# Shaping a minibinder for the RNA chaperone Hfq

The target is Hfq from Paenibacillus: MLENHGDKGLDQDQQLYSLWKEQLECTAITKNGVPIKGTVELFDKYVILFRSLSGKQSMIYKHALSTIIAEPTNKTTS

The starting minibinder has 74 residues: SPPPVLTPEQAEALQKKFQAKFNRLKAEAGLPPAEIEIIPDEEESPEANKSLERIIKKQVEKERKKYLKLAAES

Predicted starting complex, target first:
Amino acid sequence: MLENHGDKGLDQDQQLYSLWKEQLECTAITKNGVPIKGTVELFDKYVILFRSLSGKQSMIYKHALSTIIAEPTNKTTS
Amino acid sequence: SPPPVLTPEQAEALQKKFQAKFNRLKAEAGLPPAEIEIIPDEEESPEANKSLERIIKKQVEKERKKYLKLAAES
Repeated sequence: MLENHGDKGLDQDQQLYSLWKEQLECTAITKNGVPIKGTVELFDKYVILFRSLSGKQSMIYKHALSTIIAEPTNKTTS
Repeated sequence: SPPPVLTPEQAEALQKKFQAKFNRLKAEAGLPPAEIEIIPDEEESPEANKSLERIIKKQVEKERKKYLKLAAES
């Protein structure tokens, strides 16, 4: 049970923590609609350091982030 | 007349400031320079600016430790 739940960014922080810890490929979509594919390198309360697949690093304000989506790793073979 | 938001000039200044800080910290740590981009919110946030400073310091320290670990393993 998440006792700290109640901040509008709390579920996002849990997702960021998982993406960061597992180094999972994900897509960050900013409020301008620009998708960035890569991994979460670091984050804190206000900012995410994101590393794209090319190695470029971006510091994204959390308030500029519309969503972050883990990339599926399995493919349907049917 | 629009409400206070981060202007393109302020965004450019923020970008240049933190690019220079990032590269200076990397040079002090014996690491090569790298590009870093800032994607700011529409509104100015002093808290986010402090986070930017903490994050670049943590990233450079993490990269320094990773570099030293790889050198020791080879």

Where do they meet? The binder's strand pairs with the target's backbone at Gln57, Met59 and Tyr61. A loop then passes the target's His63, and the binder's second helix lies across the target's sheet, meeting nonpolar Val47, Leu49 and Met59 and acidic Glu41 and Asp44.

All structures and outcomes here are computed, and none has been measured. Each variant is compared with the working design, the best so far.

## Ser51→Ala

The binder's helical Ser51 hydrogen-bonds to target Asp44 and touches Tyr46 and Val47. Does alanine make the binder less effective?

Yes, it is predicted to be less effective, so serine stays. Alanine keeps the packing but has no hydroxyl for Asp44, which probably explains the loss.

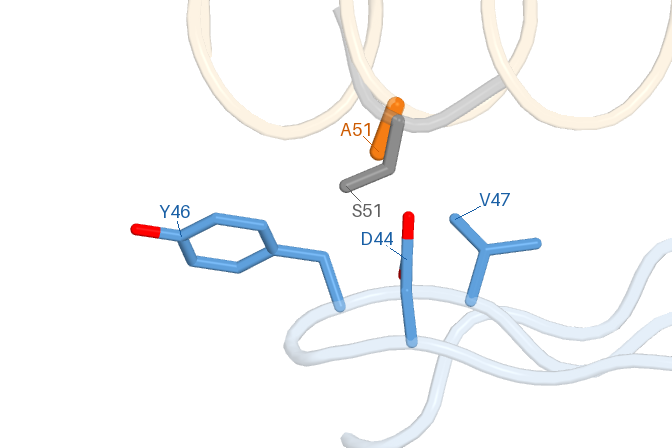
Ser51→Ala, with the old side chain gray, the new one orange, and target Asp44, Tyr46 and Val47 blue. Only one of the repeated predictions is pictured each time, with dashes for its possible hydrogen bonds; the description keeps to bonds found in a majority of the models.

## Glu47→Lys

Early in the same helix, Glu47 rests against target Tyr46. Is binding weaker or stronger with lysine?

Neither, by prediction, and glutamate stays. Lysine meets the same ring, suggesting that this contact is indifferent to charge.

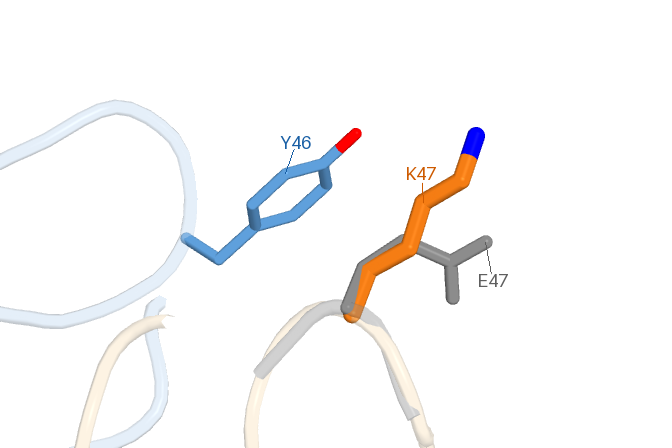
Glu47→Lys beside target Tyr46.

## Glu37→Ile

In the binder's strand, Glu37 pairs with target Gln57 and Met59 and touches Ser58. Does isoleucine give a better, worse or equivalent binder?

The prediction is equivalent, and the swap is dropped. The contacts persist, as one might expect when the hydrogen bonds join backbone to backbone.

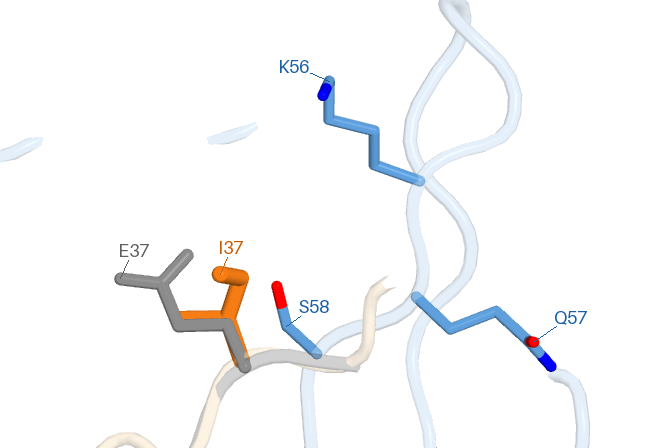
Glu37→Ile near target Lys56, Gln57 and Ser58.

## Ile55→Leu

The binder's helical Ile55 sits against target Phe43, Asp44, Leu49 and Met59. Is leucine likely to make the binder stickier?

No, predicted binding is about unchanged, so isoleucine remains. Leucine trades target Leu49 for Val47, apparently covering the patch just as well.

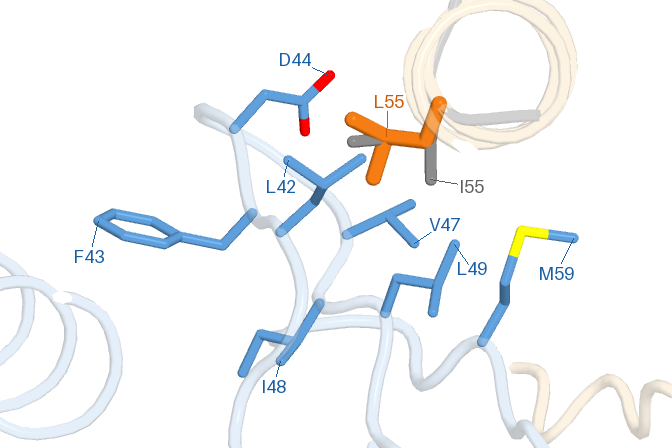
Ile55→Leu among target Phe43, Asp44, Val47, Leu49 and Met59.

## Pro40→Ile

Pro40, in the binder's loop, leans on target Tyr61. Does isoleucine render the binder less effective?

No, it is modelled as about equally effective, and proline stays. Isoleucine also reaches Tyr61, while binder Glu42 replaces Asp41 against target His63. Proline's rigidity seems dispensable.

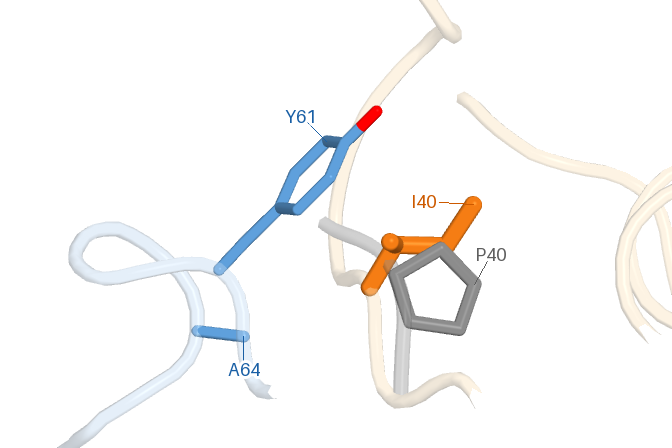
Pro40→Ile near target Tyr61 and Ala64.

## Arg54→Lys

Arg54 forms a salt bridge from the binder's helix to target Asp44. Weaker or stronger with lysine?

Neither, the prediction says, and arginine is retained. Lysine finds no lasting contact, so the bridge may contribute little.

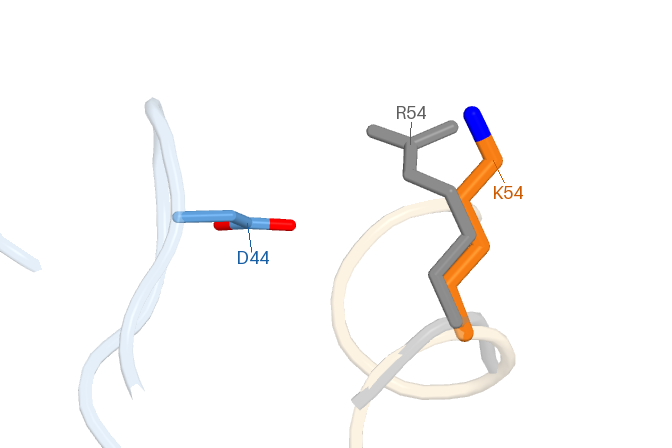
Arg54→Lys beside target Asp44.

## Leu52→Arg

The binder's helical Leu52 covers target Val47, Met59 and Tyr61. How does arginine rate: better, worse or equivalent?

Equivalent in predicted binding, so it is not adopted. Arginine holds only Met59, and the binder's strand loses a backbone bond to target Tyr61 while gaining one to Gln57. These shifts may offset each other.

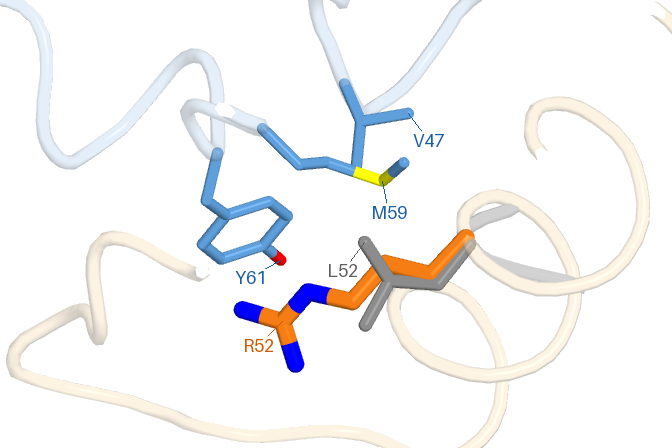
Leu52→Arg facing target Val47, Met59 and Tyr61.

## Glu37→Arg

Return to binder Glu37, paired with target Gln57 and Met59 and touching Ser58. Will arginine make the binder stickier?

No, binding is expected to be similar, and glutamate stays. The same contacts survive, again suggesting that the backbone does the work here.

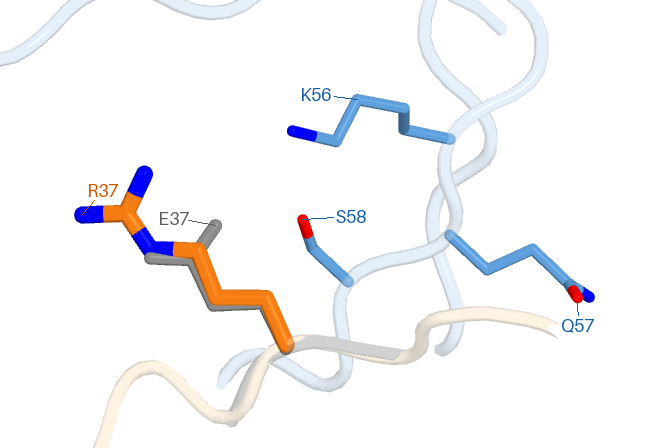
Glu37→Arg near target Lys56, Gln57 and Ser58.

## Glu43→Phe

The binder's loop residue Glu43 has no consistent contact with the target. Does phenylalanine make the binder less effective?

No, it is predicted to be more effective, and this variant becomes the working design. Phenylalanine has no steady partner either, and a few contacts elsewhere disappear, so the contacts do not explain the gain.

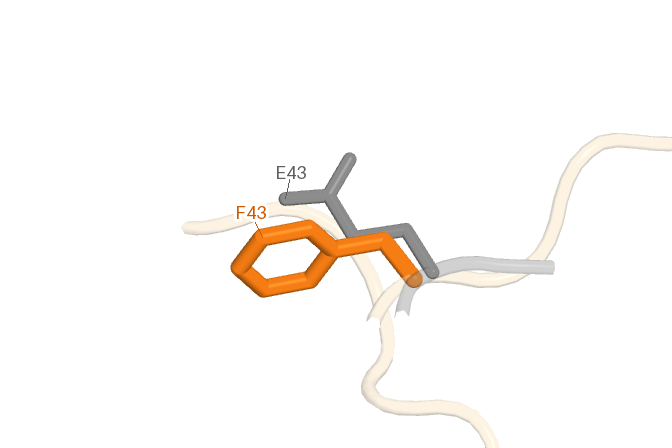
Glu43→Phe, with no target residue near enough to draw.

## Asp41→Gln

In the new working design's loop, Asp41 touches target His63. Is the binder weaker or stronger with glutamine?

Weaker, as computed, so aspartate stays. Glutamine only grazes target Ala64, and binder Ile39 loses its backbone bond to target Tyr61. Aspartate's charge or shape may help seat the loop.

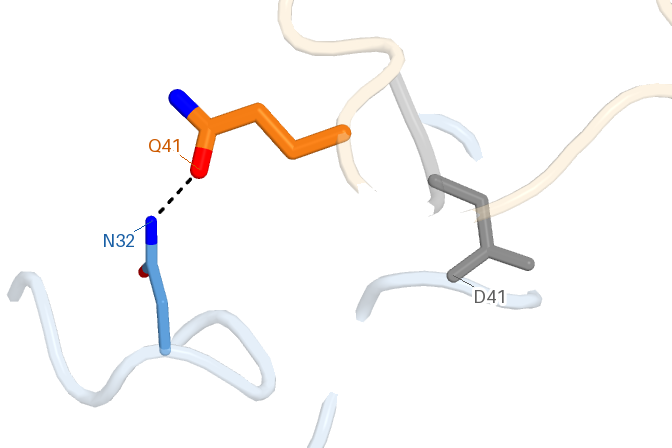
Asp41→Gln near target Asn32, with the old binder laid onto the new pose.

## Lys62→Arg

Far along the binder's helix, Lys62 makes a salt bridge with target Glu41. Is arginine better, worse or equivalent?

Predicted binding is equivalent, and lysine remains. Arginine preserves the bridge and also touches target Leu42, so either positive side chain seems to serve.

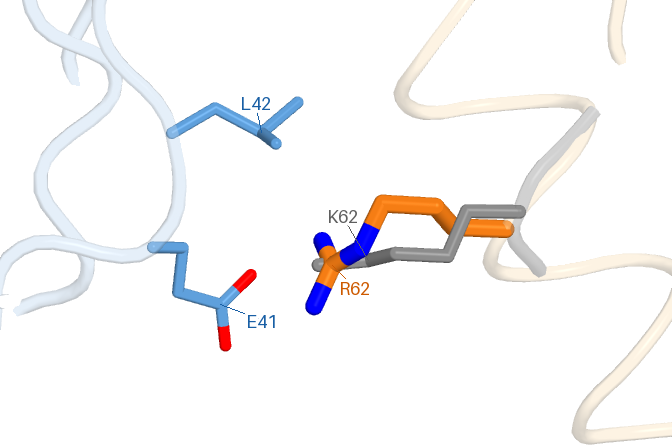
Lys62→Arg beside target Glu41 and Leu42.

## Ile36→Ser

The binder's strand residue Ile36 lies against target Met59. Is serine likely to make it a stickier binder?

No, modelled binding stays about level, and the swap is left behind. Serine brushes target Lys56, Gln57 and Met59, while binder Phe22 and Lys26 gain contacts in that area, perhaps compensating.

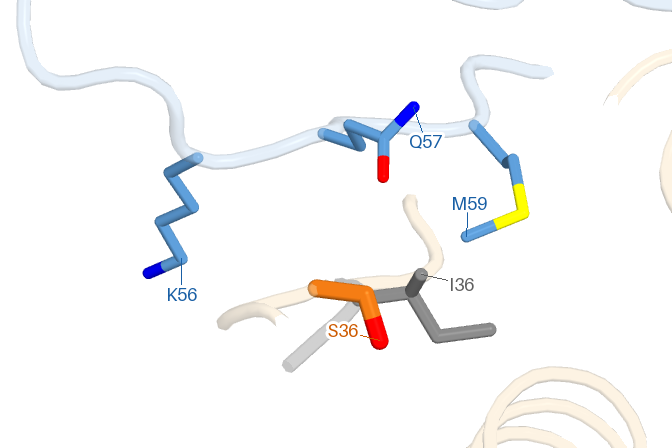
Binder Ile36→Ser near target Lys56, Gln57 and Met59.

## Ile55→Leu, with binder Phe43 in place

Binder Ile55 now touches target Phe43, Asp44 and Leu49. Does leucine make this version less effective?

No, it is predicted to work about equally well, and isoleucine stays. Leucine again exchanges target Leu49 for Val47, suggesting that the exact branching matters little.

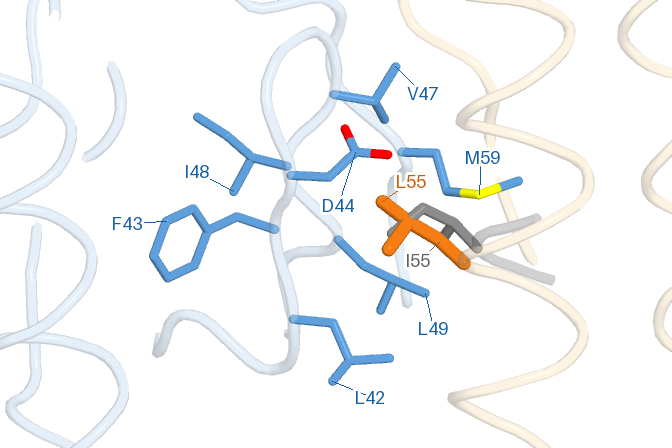
Ile55→Leu among target Phe43, Asp44, Val47 and Leu49.

## Asp41→Ala

Back in the binder's loop, Asp41 rests on target His63. Weaker or stronger with alanine?

Predicted binding is weaker, so aspartate is kept. Alanine touches both target Tyr61 and His63, so lost packing is an unlikely cause. With two neutral replacements faring worse, the carboxylate probably matters.

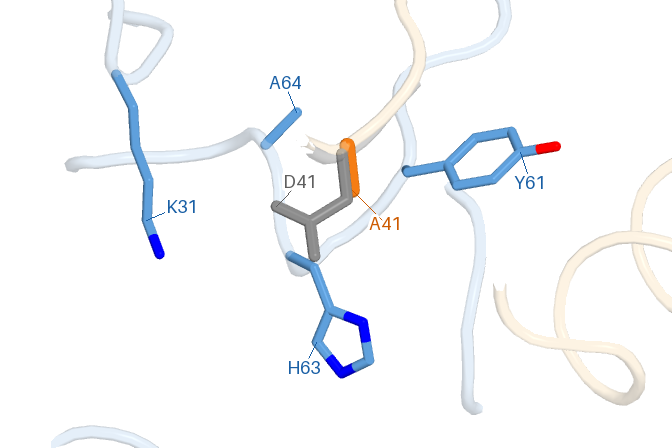
Asp41→Ala near target Lys31, Tyr61, His63 and Ala64.

## Ile39→His

In the binder's strand, Ile39 contacts target Thr30 and Ile60 and pairs with the backbone of Met59 and Tyr61. Better, worse or equivalent with histidine?

Equivalent, by prediction, and isoleucine remains. Histidine keeps all these contacts and adds the target's Ile36. The preserved pairing may be what counts.

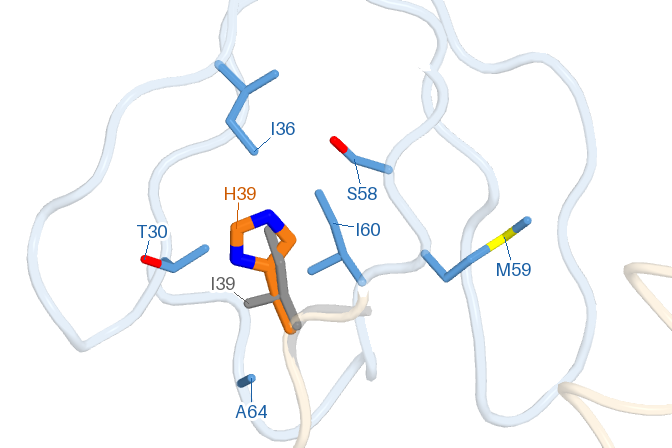
Ile39→His among target Thr30, Ile36, Met59 and Ile60.

## Leu52→Ala

In the working design's helix, Leu52 presses on target Met59 and Tyr61. Is alanine likely to make the binder stickier?

Yes, it is predicted to be stickier, and the swap joins the working design. Alanine touches both residues, and binder Asp41 gains contact with target Tyr61 and a hydrogen bond to the backbone of His63. A smaller side chain may let helix and loop settle more snugly.

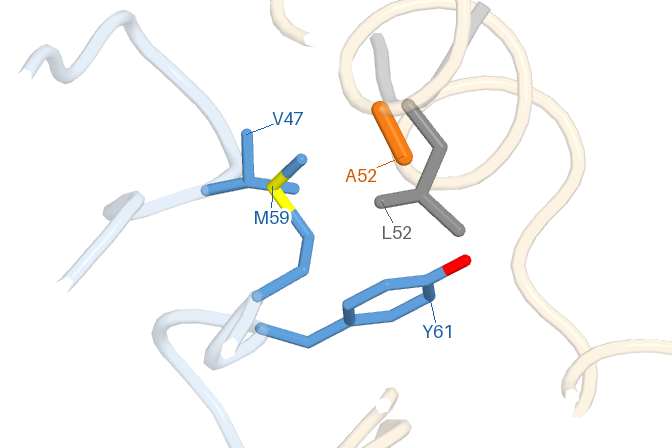
Leu52→Ala facing target Val47, Met59 and Tyr61.

## Ala52→Glu

The binder's new Ala52 sits against target Met59 and Tyr61. Does glutamate render the binder less effective?

Yes, less effective in the prediction, so alanine stays. Glutamate keeps both contacts and even hydrogen-bonds to Tyr61, but binder Asp41 loses its bond to target His63. Added bulk and charge on this largely nonpolar patch may undo the fit that alanine allows.

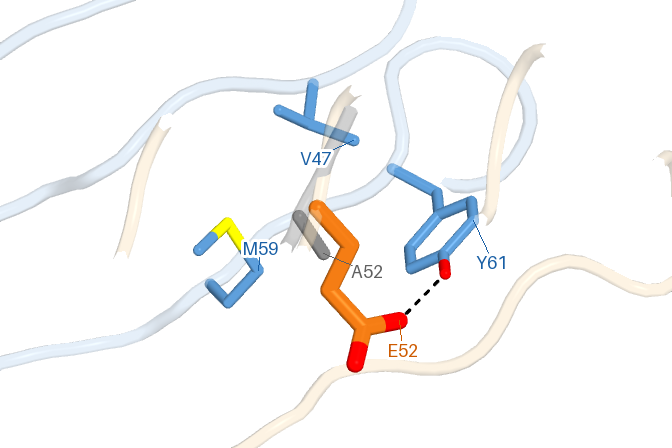
Ala52→Glu facing target Val47, Met59 and Tyr61.

## Glu47→Lys, with binder Phe43 and Ala52 in place

The binder's helical Glu47 still leans on target Tyr46. Is lysine weaker or stronger in this setting?

Neither, as modelled, and glutamate stays. Lysine keeps the contact, presumably because either side chain can lay its carbon stretch against the ring.

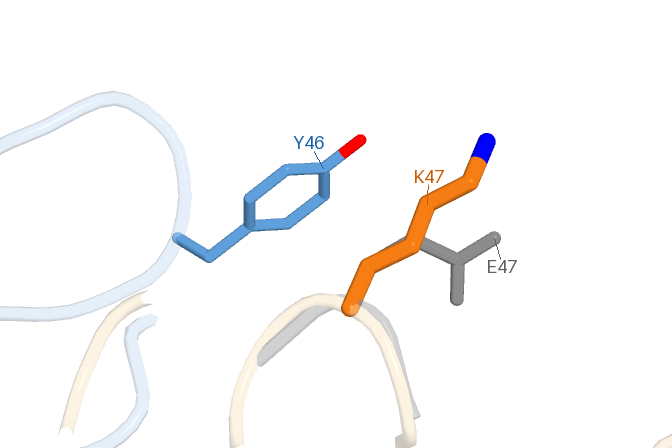
Glu47→Lys next to target Tyr46.

## What does Hfq want from a binder?

The best design overall carries Glu43→Phe + Leu52→Ala. It is predicted to bind far better than the start, with a confidently modelled interface.

Its sequence is: SPPPVLTPEQAEALQKKFQAKFNRLKAEAGLPPAEIEIIPDEFESPEANKSAERIIKKQVEKERKKYLKLAAES

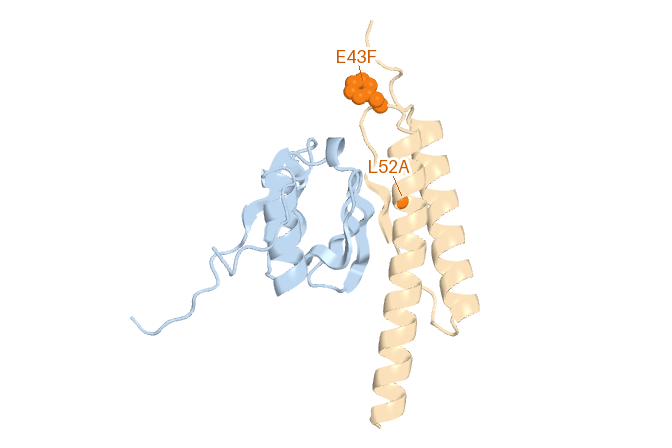
The final complex, with the target pale blue, the binder pale orange, and the side chains from Glu43→Phe + Leu52→Ala as orange spheres.

The predictions favor a binder strand whose positions 37 and 39 pair with target Gln57, Met59 and Tyr61, with some freedom in their side chains. In the binder's loop they favor aspartate at 41, beside target His63, and phenylalanine at 43, for reasons the contacts leave open.

Along the binder's helix, they favor serine at 51 to hydrogen-bond with target Asp44, a small alanine at 52 against target Met59 and Tyr61, and nonpolar isoleucine or leucine at 55. Lysine and arginine serve alike at 54 and 62, near the target's acidic residues, and position 47 accepts either charge. The swaps to avoid, by these predictions, are those that remove the hydroxyl at 51, neutralize the aspartate at 41, or put glutamate in place of alanine at 52.